Student: The target is a globin from Thioalkalivibrio versutus: MTPPNVESSYRRCCADASFLARFRLALRAADGQVSGIFDPLSARQQEVMLDASIRAALDFSSGDPQGASRVSEMIHVHGRQGRVPVPPALYPVWLESLIQAVRETDPHWSDALERRWRAQLMPAVDMFVELYLSA
The starting binder is a nanobody, numbered sequentially along its chain: EVQLVESGGGVVQPGGSLRLSCAASGSISIILFMAWYRQAPGKQRELVALIIGDSYRLSADSVKGRFTISRVNAKDTVYLQMNSLRPEDTALYYCYMRVKVGDDFGKYWGQGTLVTVSS

Folding the sequences together gives this model.
């Protein structure tokens, strides 16, 4: 049996037009601090930004040099002294909201696939949380 | 099994320099980032400097301009060049790496190397 594949799951989710809307709405519903970050942006701009954040996290975990570059820029922008600080508590909320959206849109969702998604996203989540005060 | 081995610690006078090194061993697929932390007596462990990928570097404010982190791209080795050392830099310095081994991610710490800056 072939192990669950996050890239395939991401492609399936992106083929569903509702995927990023589900992610955005779940994230905004989960924590009121999100509104302060997102309110200047249209719903479409929020969805584009969230999709870019997923891609950056997955690319970073795969060792992609562009992923390392994107994550480095996000740490700079979103740290405590950055231009758009993101409180560390929001990164777990980002993760859970994304997992919920994937569960709702990927017809091949399984417990094993969920564990793979979490494993692939956690390196970026942990780093943003750990480096908030240092950036 | 991944192991990190630090070296280069020692006793130095204020204003002096030291270079710490940390070599990783084991079957590492990808090194996501490398860092140095330190822990002075009675204090919490704190980040000193980090490097992500090949070139993005961040240093703690307390060491900015004095300490430089670097890596050798072909090797799993990270360095900390420490210049203009001060007594408050006295601490146990730890190497830290986040790596991918096969399909799994891991966080690894070295055992530490002691740096003592004294008059």
């Amino acid at each position: 049996m072939t192990p669950p594949n996050v890239e395939s799951s991401y492609r399936r989710c992106c083929a569903d037009a509702s995927f990023l809307a589900r992610f955005r709405l779940a994230l905004r519903a989960a924590d009121g601090q999100v509104s302060g970050i997102f309110d200047p942006l249209s719903a479409r701009q929020q969805e584009v930004m969230l999709d870019a954040s997923i891609r950056a996290a997955l690319d970073f975990s795969s060792g992609d040099p562009q992923g390392a570059s994107r994550v480095s820029e996000m740490i700079h922008v979103h740290g405590r002294q950055g231009r758009v600080p993101v409180p560390p508590a929001l990164y777990p909320v980002w993760l859970e909201s994304l997992i919920q959206a994937v569960r709702e849109t990927d017809p091949h969702w399984s417990d094993a696939l969920e564990r793979r998604w979490r494993a692939q996203l956690m390196p970026a989540v942990d780093m943003f949380v750990e480096l908030y005060l240092s950036a | 099994e991944v192991q990190l081995v630090e070296s280069g610690g020692g006793v130095v006078q204020p204003g002096g320099s030291l270079r710490l090194s940390c070599a990783a061993s084991g079957s590492i697929s990808i090194i996501l980032f490398m860092a140095w932390y330190r822990q002075a007596p009675g204090k919490q462990r704190e980040l000193v400097a980090l490097i992500i990928g090949d070139s993005y570097r961040l240093s703690a404010d307390s060491v900015k301009g004095r300490f430089t982190i670097s890596r050798v791209n072909a090797k799993d080795t990270v360095y900390l060049q420490m210049n203009s050392l001060r007594p408050e830099d006295t601490a146990l310095y730890y190497c830290y790496m986040r790596v991918k081994v096969g399909d799994d991610f891991g966080k690894y710490w070295g055992q530490g190397t002691l740096v003592t800056v004294s008059s």
How does it sit?

Tutor: It lies against a largely helical surface. Structures and outcomes here are computed, with no experimental test behind them. In CDR1, Leu32 and Phe33 cover target Phe60, Pro123 and Met127. In CDR2, Leu50 and Ile52 meet target Leu131, Phe60 and Met127. In CDR3, Phe105 rests near target Pro123, while Arg98 and Lys107 form salt bridges with target Asp126.

Student: The first trial changes CDR3 tyrosine 96 to isoleucine and phenylalanine 105 to tyrosine. Tyr96 grazes target Glu130; Phe105 touches target Ser61, Ala119, Gln120 and Pro123. Would predicted binding be worse or better?

Tutor: Better, and this becomes the working design. Ile96 makes no stable contact. Tyr105 keeps the ring's packing and adds a hydrogen bond to target Ser61's backbone. That plausibly helps, though neither substitution is tested alone.

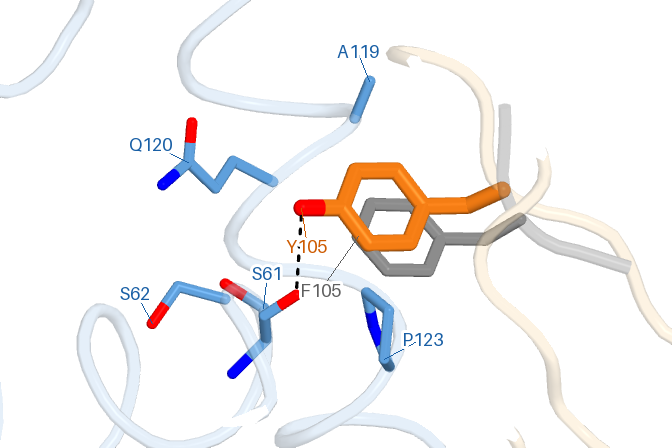
Phenylalanine 105 (gray) to tyrosine (orange), near target Ser61, Gln120 and Pro123 (blue). Dashes in these pictures mark polar contacts in a single prediction; the text follows the consensus of the predictions, so the two can differ.

Student: Evaluate leucine 32 to phenylalanine with tyrosine 105 to asparagine. Leu32 touches target Phe60, Ser61 and Pro123, beside Tyr105's site.

Tutor: A far worse binder, by prediction. Phe32 keeps those partners. Asn105 hydrogen-bonds to target Ala119's backbone but packs only against Pro123. Losing the broad ring may matter, though Phe32 could contribute.

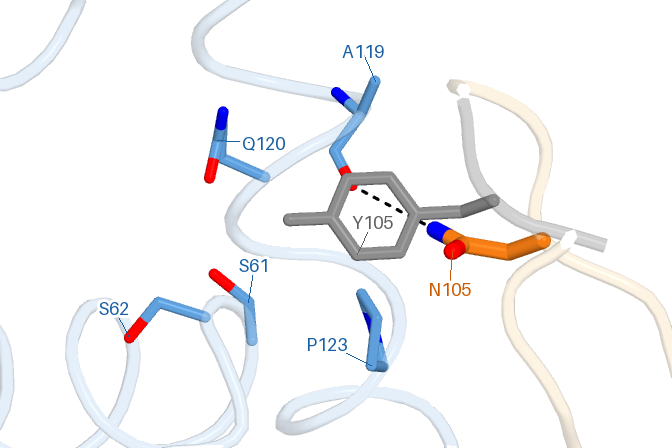
Tyrosine 105 to asparagine, near target Ser61, Ala119 and Pro123.

Student: Ile52 contacts target Phe60 and Met127. Does isoleucine 52 to leucine weaken the modeled interaction?

Tutor: No, it is essentially unaffected. Leucine keeps both and adds target Ser72, so a similarly sized hydrophobe seems to serve. The working design retains isoleucine.

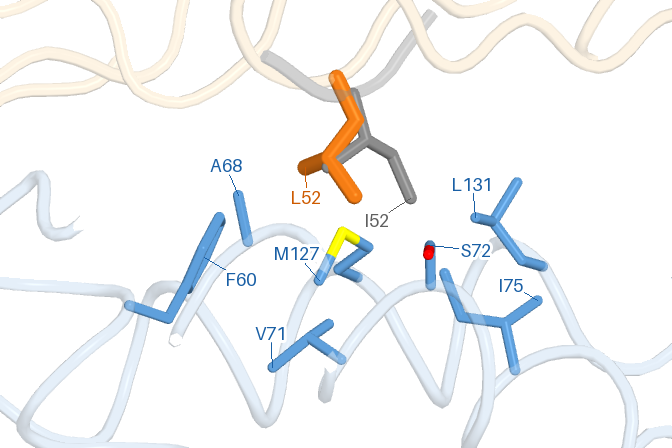
Isoleucine 52 to leucine, near target Phe60, Ser72 and Met127.

Student: At those same sites, does isoleucine 52 to glycine with tyrosine 105 to asparagine at least match the working design?

Tutor: No, it is predicted to fall far short. No reliable binding arrangement emerges, perhaps because both sites lose packing at once.

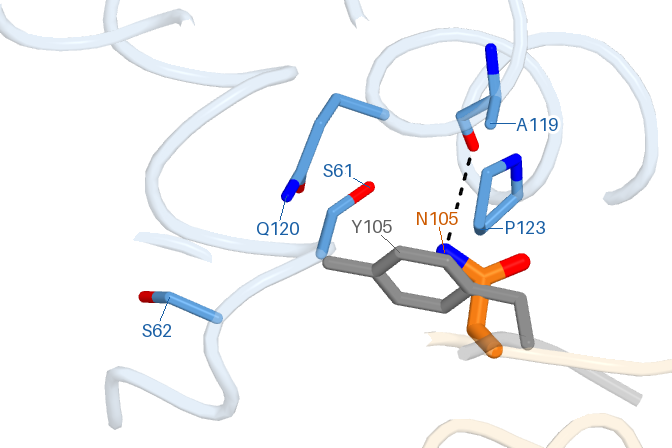
Tyrosine 105 to asparagine, with target Ser61, Gln120 and Pro123.

Student: CDR2's Tyr56 rests against target Ser72. Is expected binding worse or better with tyrosine 56 to threonine?

Tutor: Neither; it is about the same, and tyrosine stays. Threonine still reaches Ser72, suggesting the ring is dispensable here.

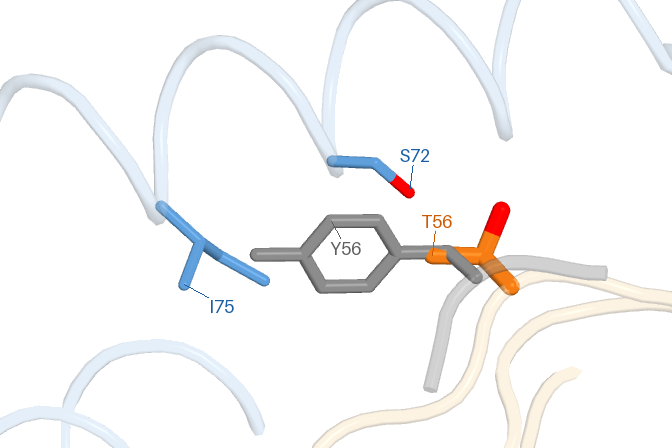
Tyrosine 56 to threonine, near target Ser72 and Ile75.

Student: What would tyrosine 105 to tryptophan do, replacing the ring that hydrogen-bonds to target Ser61?

Tutor: Predicted binding is far worse, with no dependable placement on the target. Tryptophan lacks the hydroxyl and may be too bulky.

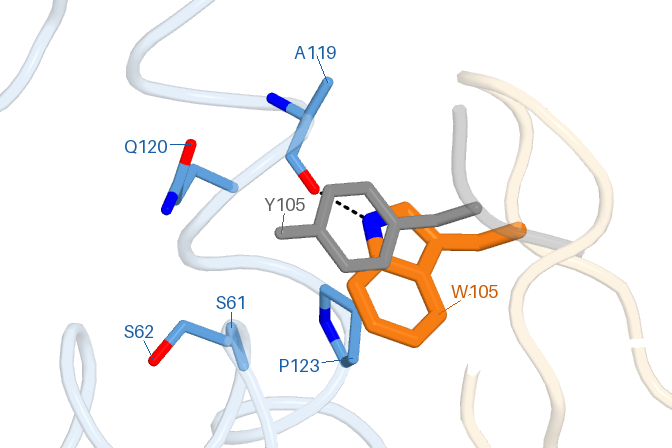
Tyrosine 105 to tryptophan, near target Ser61, Ala119 and Pro123.

Student: Evaluate isoleucine 30 to valine with isoleucine 52 to glycine. CDR1's Ile30 touches target Gly63; Ile52 covers target Phe60 and Met127.

Tutor: A worse binder in the model. Val30 only brushes Gly63, and Gly52 hardly reaches Met127. Binder Tyr56 picks up target Ile75, Met127 and Leu131, apparently without making up for the lost packing.

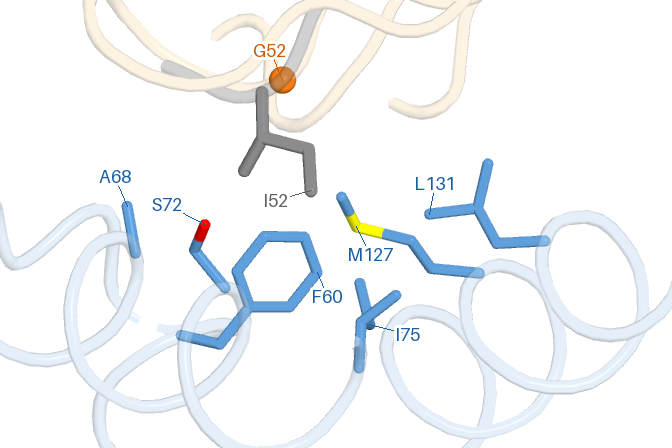
Isoleucine 52 to glycine, near target Phe60 and Met127.

Student: Arg98 touches target Pro123 and pairs with Asp126. Does arginine 98 to histidine weaken the interaction?

Tutor: No, predicted binding hardly changes, and arginine stays. Histidine packs against Asp126 without the salt bridge, while binder Phe33 gains target Phe60. That charge pair seems replaceable.

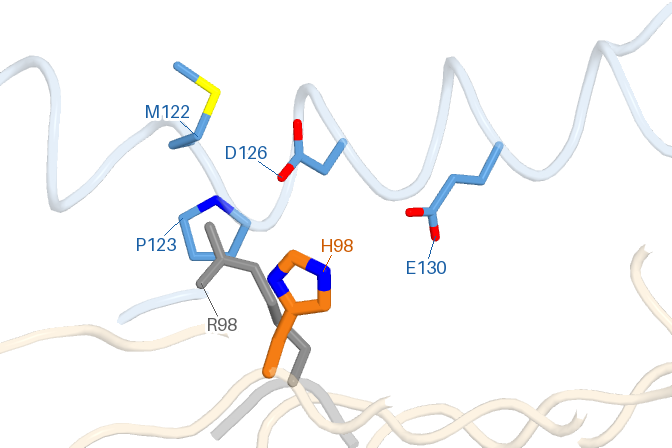
Arginine 98 to histidine, near target Pro123 and Asp126.

Student: CDR2's Leu58 now touches target Leu131. Does leucine 58 to phenylalanine hold up against the working design?

Tutor: Yes, it surpasses it in the predictions and replaces it. Phe58 keeps Leu131 and reaches target Ile75 and His76. The larger ring probably buries more nonpolar surface.

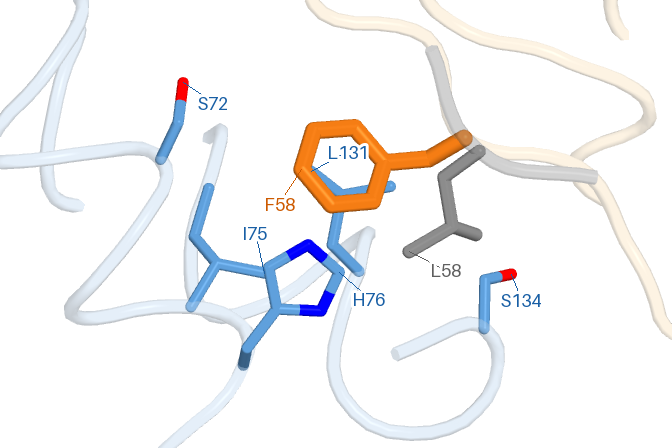
Leucine 58 to phenylalanine, near target Ile75, His76 and Leu131.

Student: CDR3's Asp104 forms a salt bridge with target Arg116. Is binding worse or better with aspartate 104 to histidine?

Tutor: Worse, as modeled. Histidine finds no lasting contact, probably because it lacks the negative charge that attracts arginine.

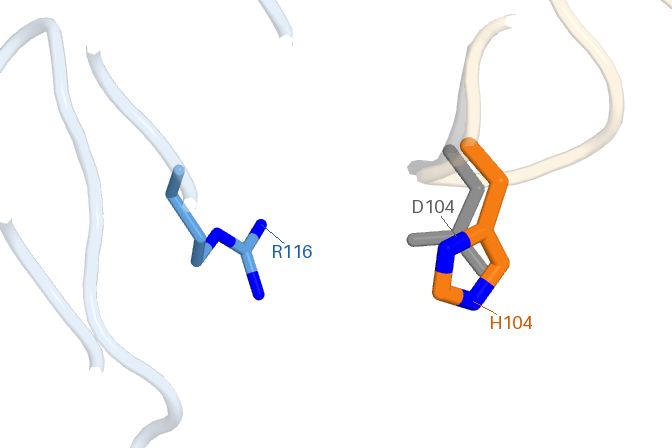
Aspartate 104 to histidine, near target Arg116.

Student: Leu50 touches target Leu131; Ile52 now touches target Phe60, Ala68 and Met127. What would leucine 50 to tryptophan with isoleucine 52 to tyrosine do?

Tutor: Predicted binding is far worse. Trp50 adds target Ile75, and Tyr52 trades Met127 for Val71. The nanobody shifts, and its Ile30, Leu32 and Phe58 lose contacts. The rings may together crowd the interface.

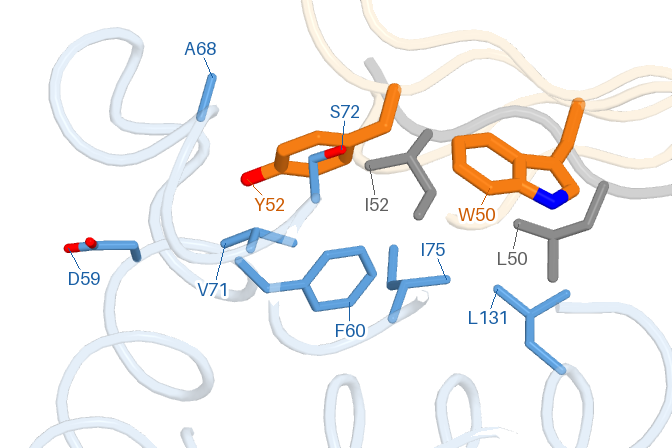
Leucine 50 to tryptophan and isoleucine 52 to tyrosine, near target Phe60, Val71 and Leu131.

Student: Evaluate phenylalanine 33 to isoleucine with phenylalanine 58 to lysine. Phe33 meets target Met127; Phe58 covers target Ile75, His76 and Leu131.

Tutor: A far worse binder, computationally. Ile33 touches target Phe60 and Met127, while Lys58 leaves its patch for Ala135. A charge probably suits that largely nonpolar patch poorly, but losing either ring could matter.

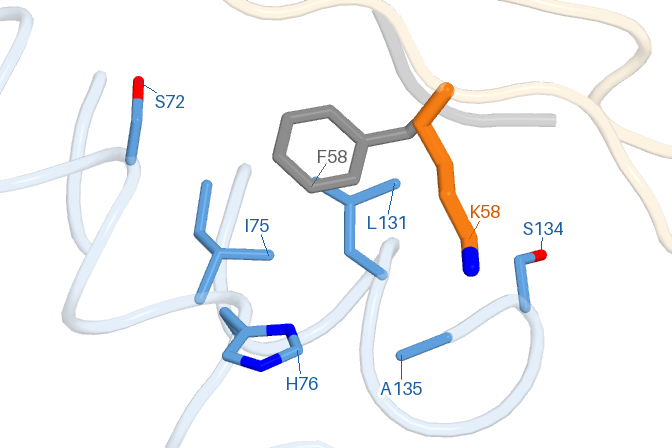
Phenylalanine 58 to lysine, near target Ile75, Leu131 and Ala135.

Student: CDR3's Lys100 only skims target Ser61. Does lysine 100 to valine weaken the interaction?

Tutor: Yes, the predicted loss is large. Valine also skims Ser61, so local contacts don't explain it. The nanobody shifts, and its Tyr37, Phe58 and Arg98 lose packing. Perhaps lysine supports the loop's shape.

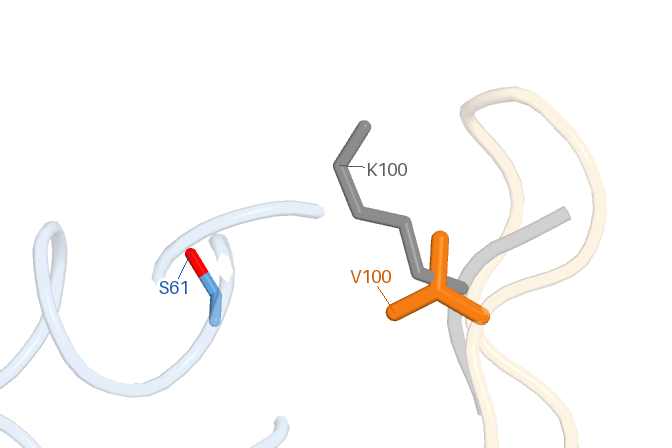
Lysine 100 to valine, near target Ser61.

Student: Does isoleucine 52 to tryptophan, against target Phe60, Ala68 and Met127, at least match the working design?

Tutor: No, its predicted binding falls short. Tryptophan keeps those partners and adds target Val71, but binder Tyr56 loses target Ser72. The bulk may disturb neighboring packing.

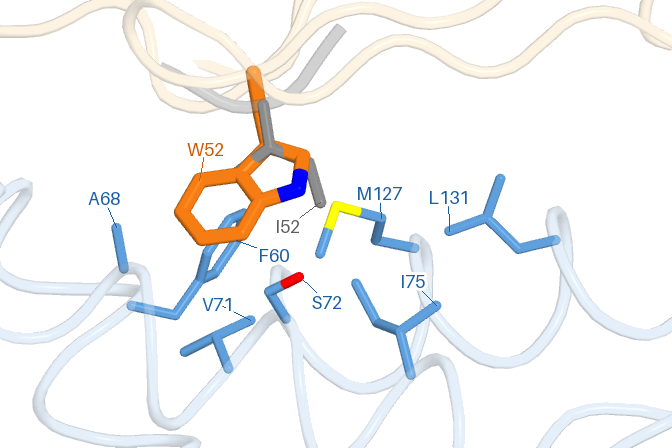
Isoleucine 52 to tryptophan, near target Phe60, Val71 and Met127.

Student: Is binding worse or better with phenylalanine 33 to leucine, facing target Met127?

Tutor: Far worse in the model, with no trustworthy binding position. Methionine packs well against aromatic rings, so hydrophobicity alone may be insufficient.

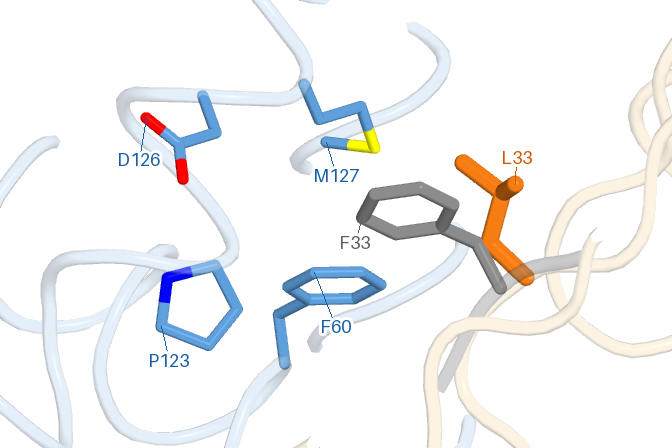
Phenylalanine 33 to leucine, near target Phe60 and Met127.

Student: What would isoleucine 52 to methionine with arginine 98 to leucine do? Ile52 sits against target Phe60, Ala68 and Met127; Arg98 against target Pro123 and Asp126.

Tutor: Expected binding is far worse. Met52 trades Ala68 for Val71 and Ser72, and Leu98 keeps only Pro123. Unlike histidine, leucine offers Asp126 no polar partner, which may hurt, though methionine could also be responsible.

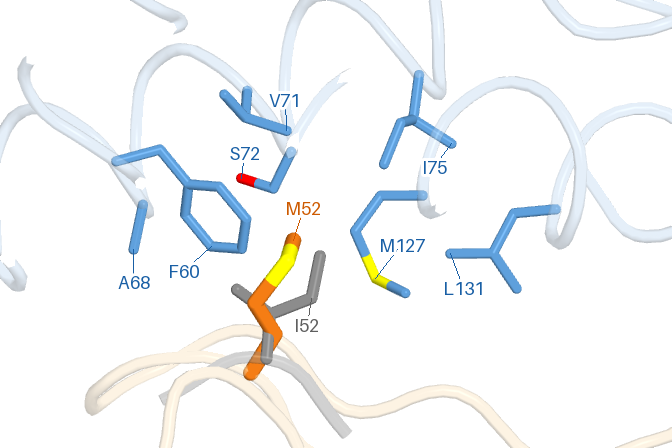
Isoleucine 52 to methionine, near target Phe60, Val71 and Ser72.

Student: Evaluate phenylalanine 33 to tyrosine, again at target Met127.

Tutor: A better predicted binder, and the new working design. Tyrosine keeps a ring against Met127. The contacts don't reveal why the hydroxyl helps.

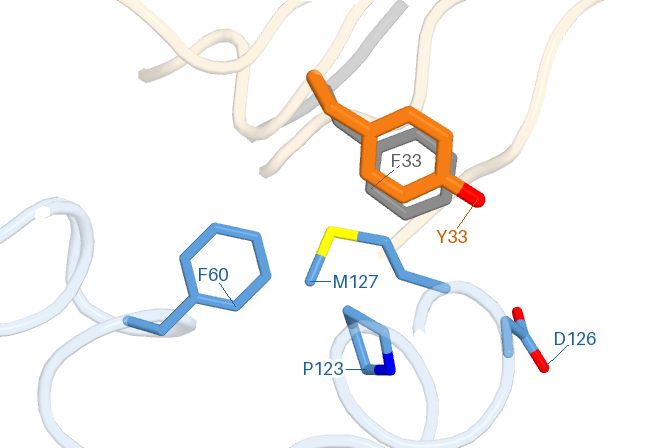
Phenylalanine 33 to tyrosine, near target Asp126 and Met127.

Student: Which design is best overall?

Tutor: That one, carrying Tyr33, Phe58, Ile96 and Tyr105. It is predicted to bind far better than the start, with a confidently modeled interface.
Its sequence is: EVQLVESGGGVVQPGGSLRLSCAASGSISIILYMAWYRQAPGKQRELVALIIGDSYRFSADSVKGRFTISRVNAKDTVYLQMNSLRPEDTALYYCIMRVKVGDDYGKYWGQGTLVTVSS

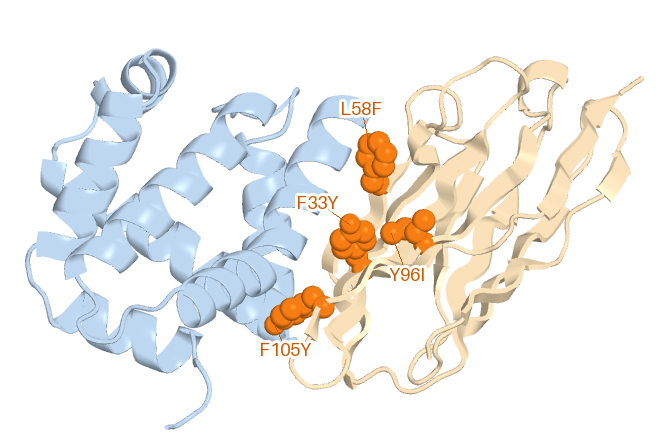
The final complex, with the target pale blue, the binder pale orange and substituted side chains as orange spheres.

Student: What does this target want from a binder?

Tutor: The predictions favor well-fitted cover of target Phe60, Pro123, Met127 and Leu131. On the binder, that means an aromatic at 33, preferably tyrosine; isoleucine or leucine at 52; and phenylalanine at 58, which in the final model meets target Leu131, Ser134 and Ala135. Binder Leu32 and Leu50 complete the packing.

They also favor binder Tyr105 bonding to target Ser61's backbone, Asp104 facing target Arg116, and arginine or histidine at 98 beside target Asp126. Binder position 56 tolerates threonine.

They argue against tryptophan at 52 or 105, leucine at 33, histidine at 104 and valine in place of Lys100. Glycine at 52, lysine at 58 and asparagine at 105 also look unfavorable, though each appears only alongside another substitution.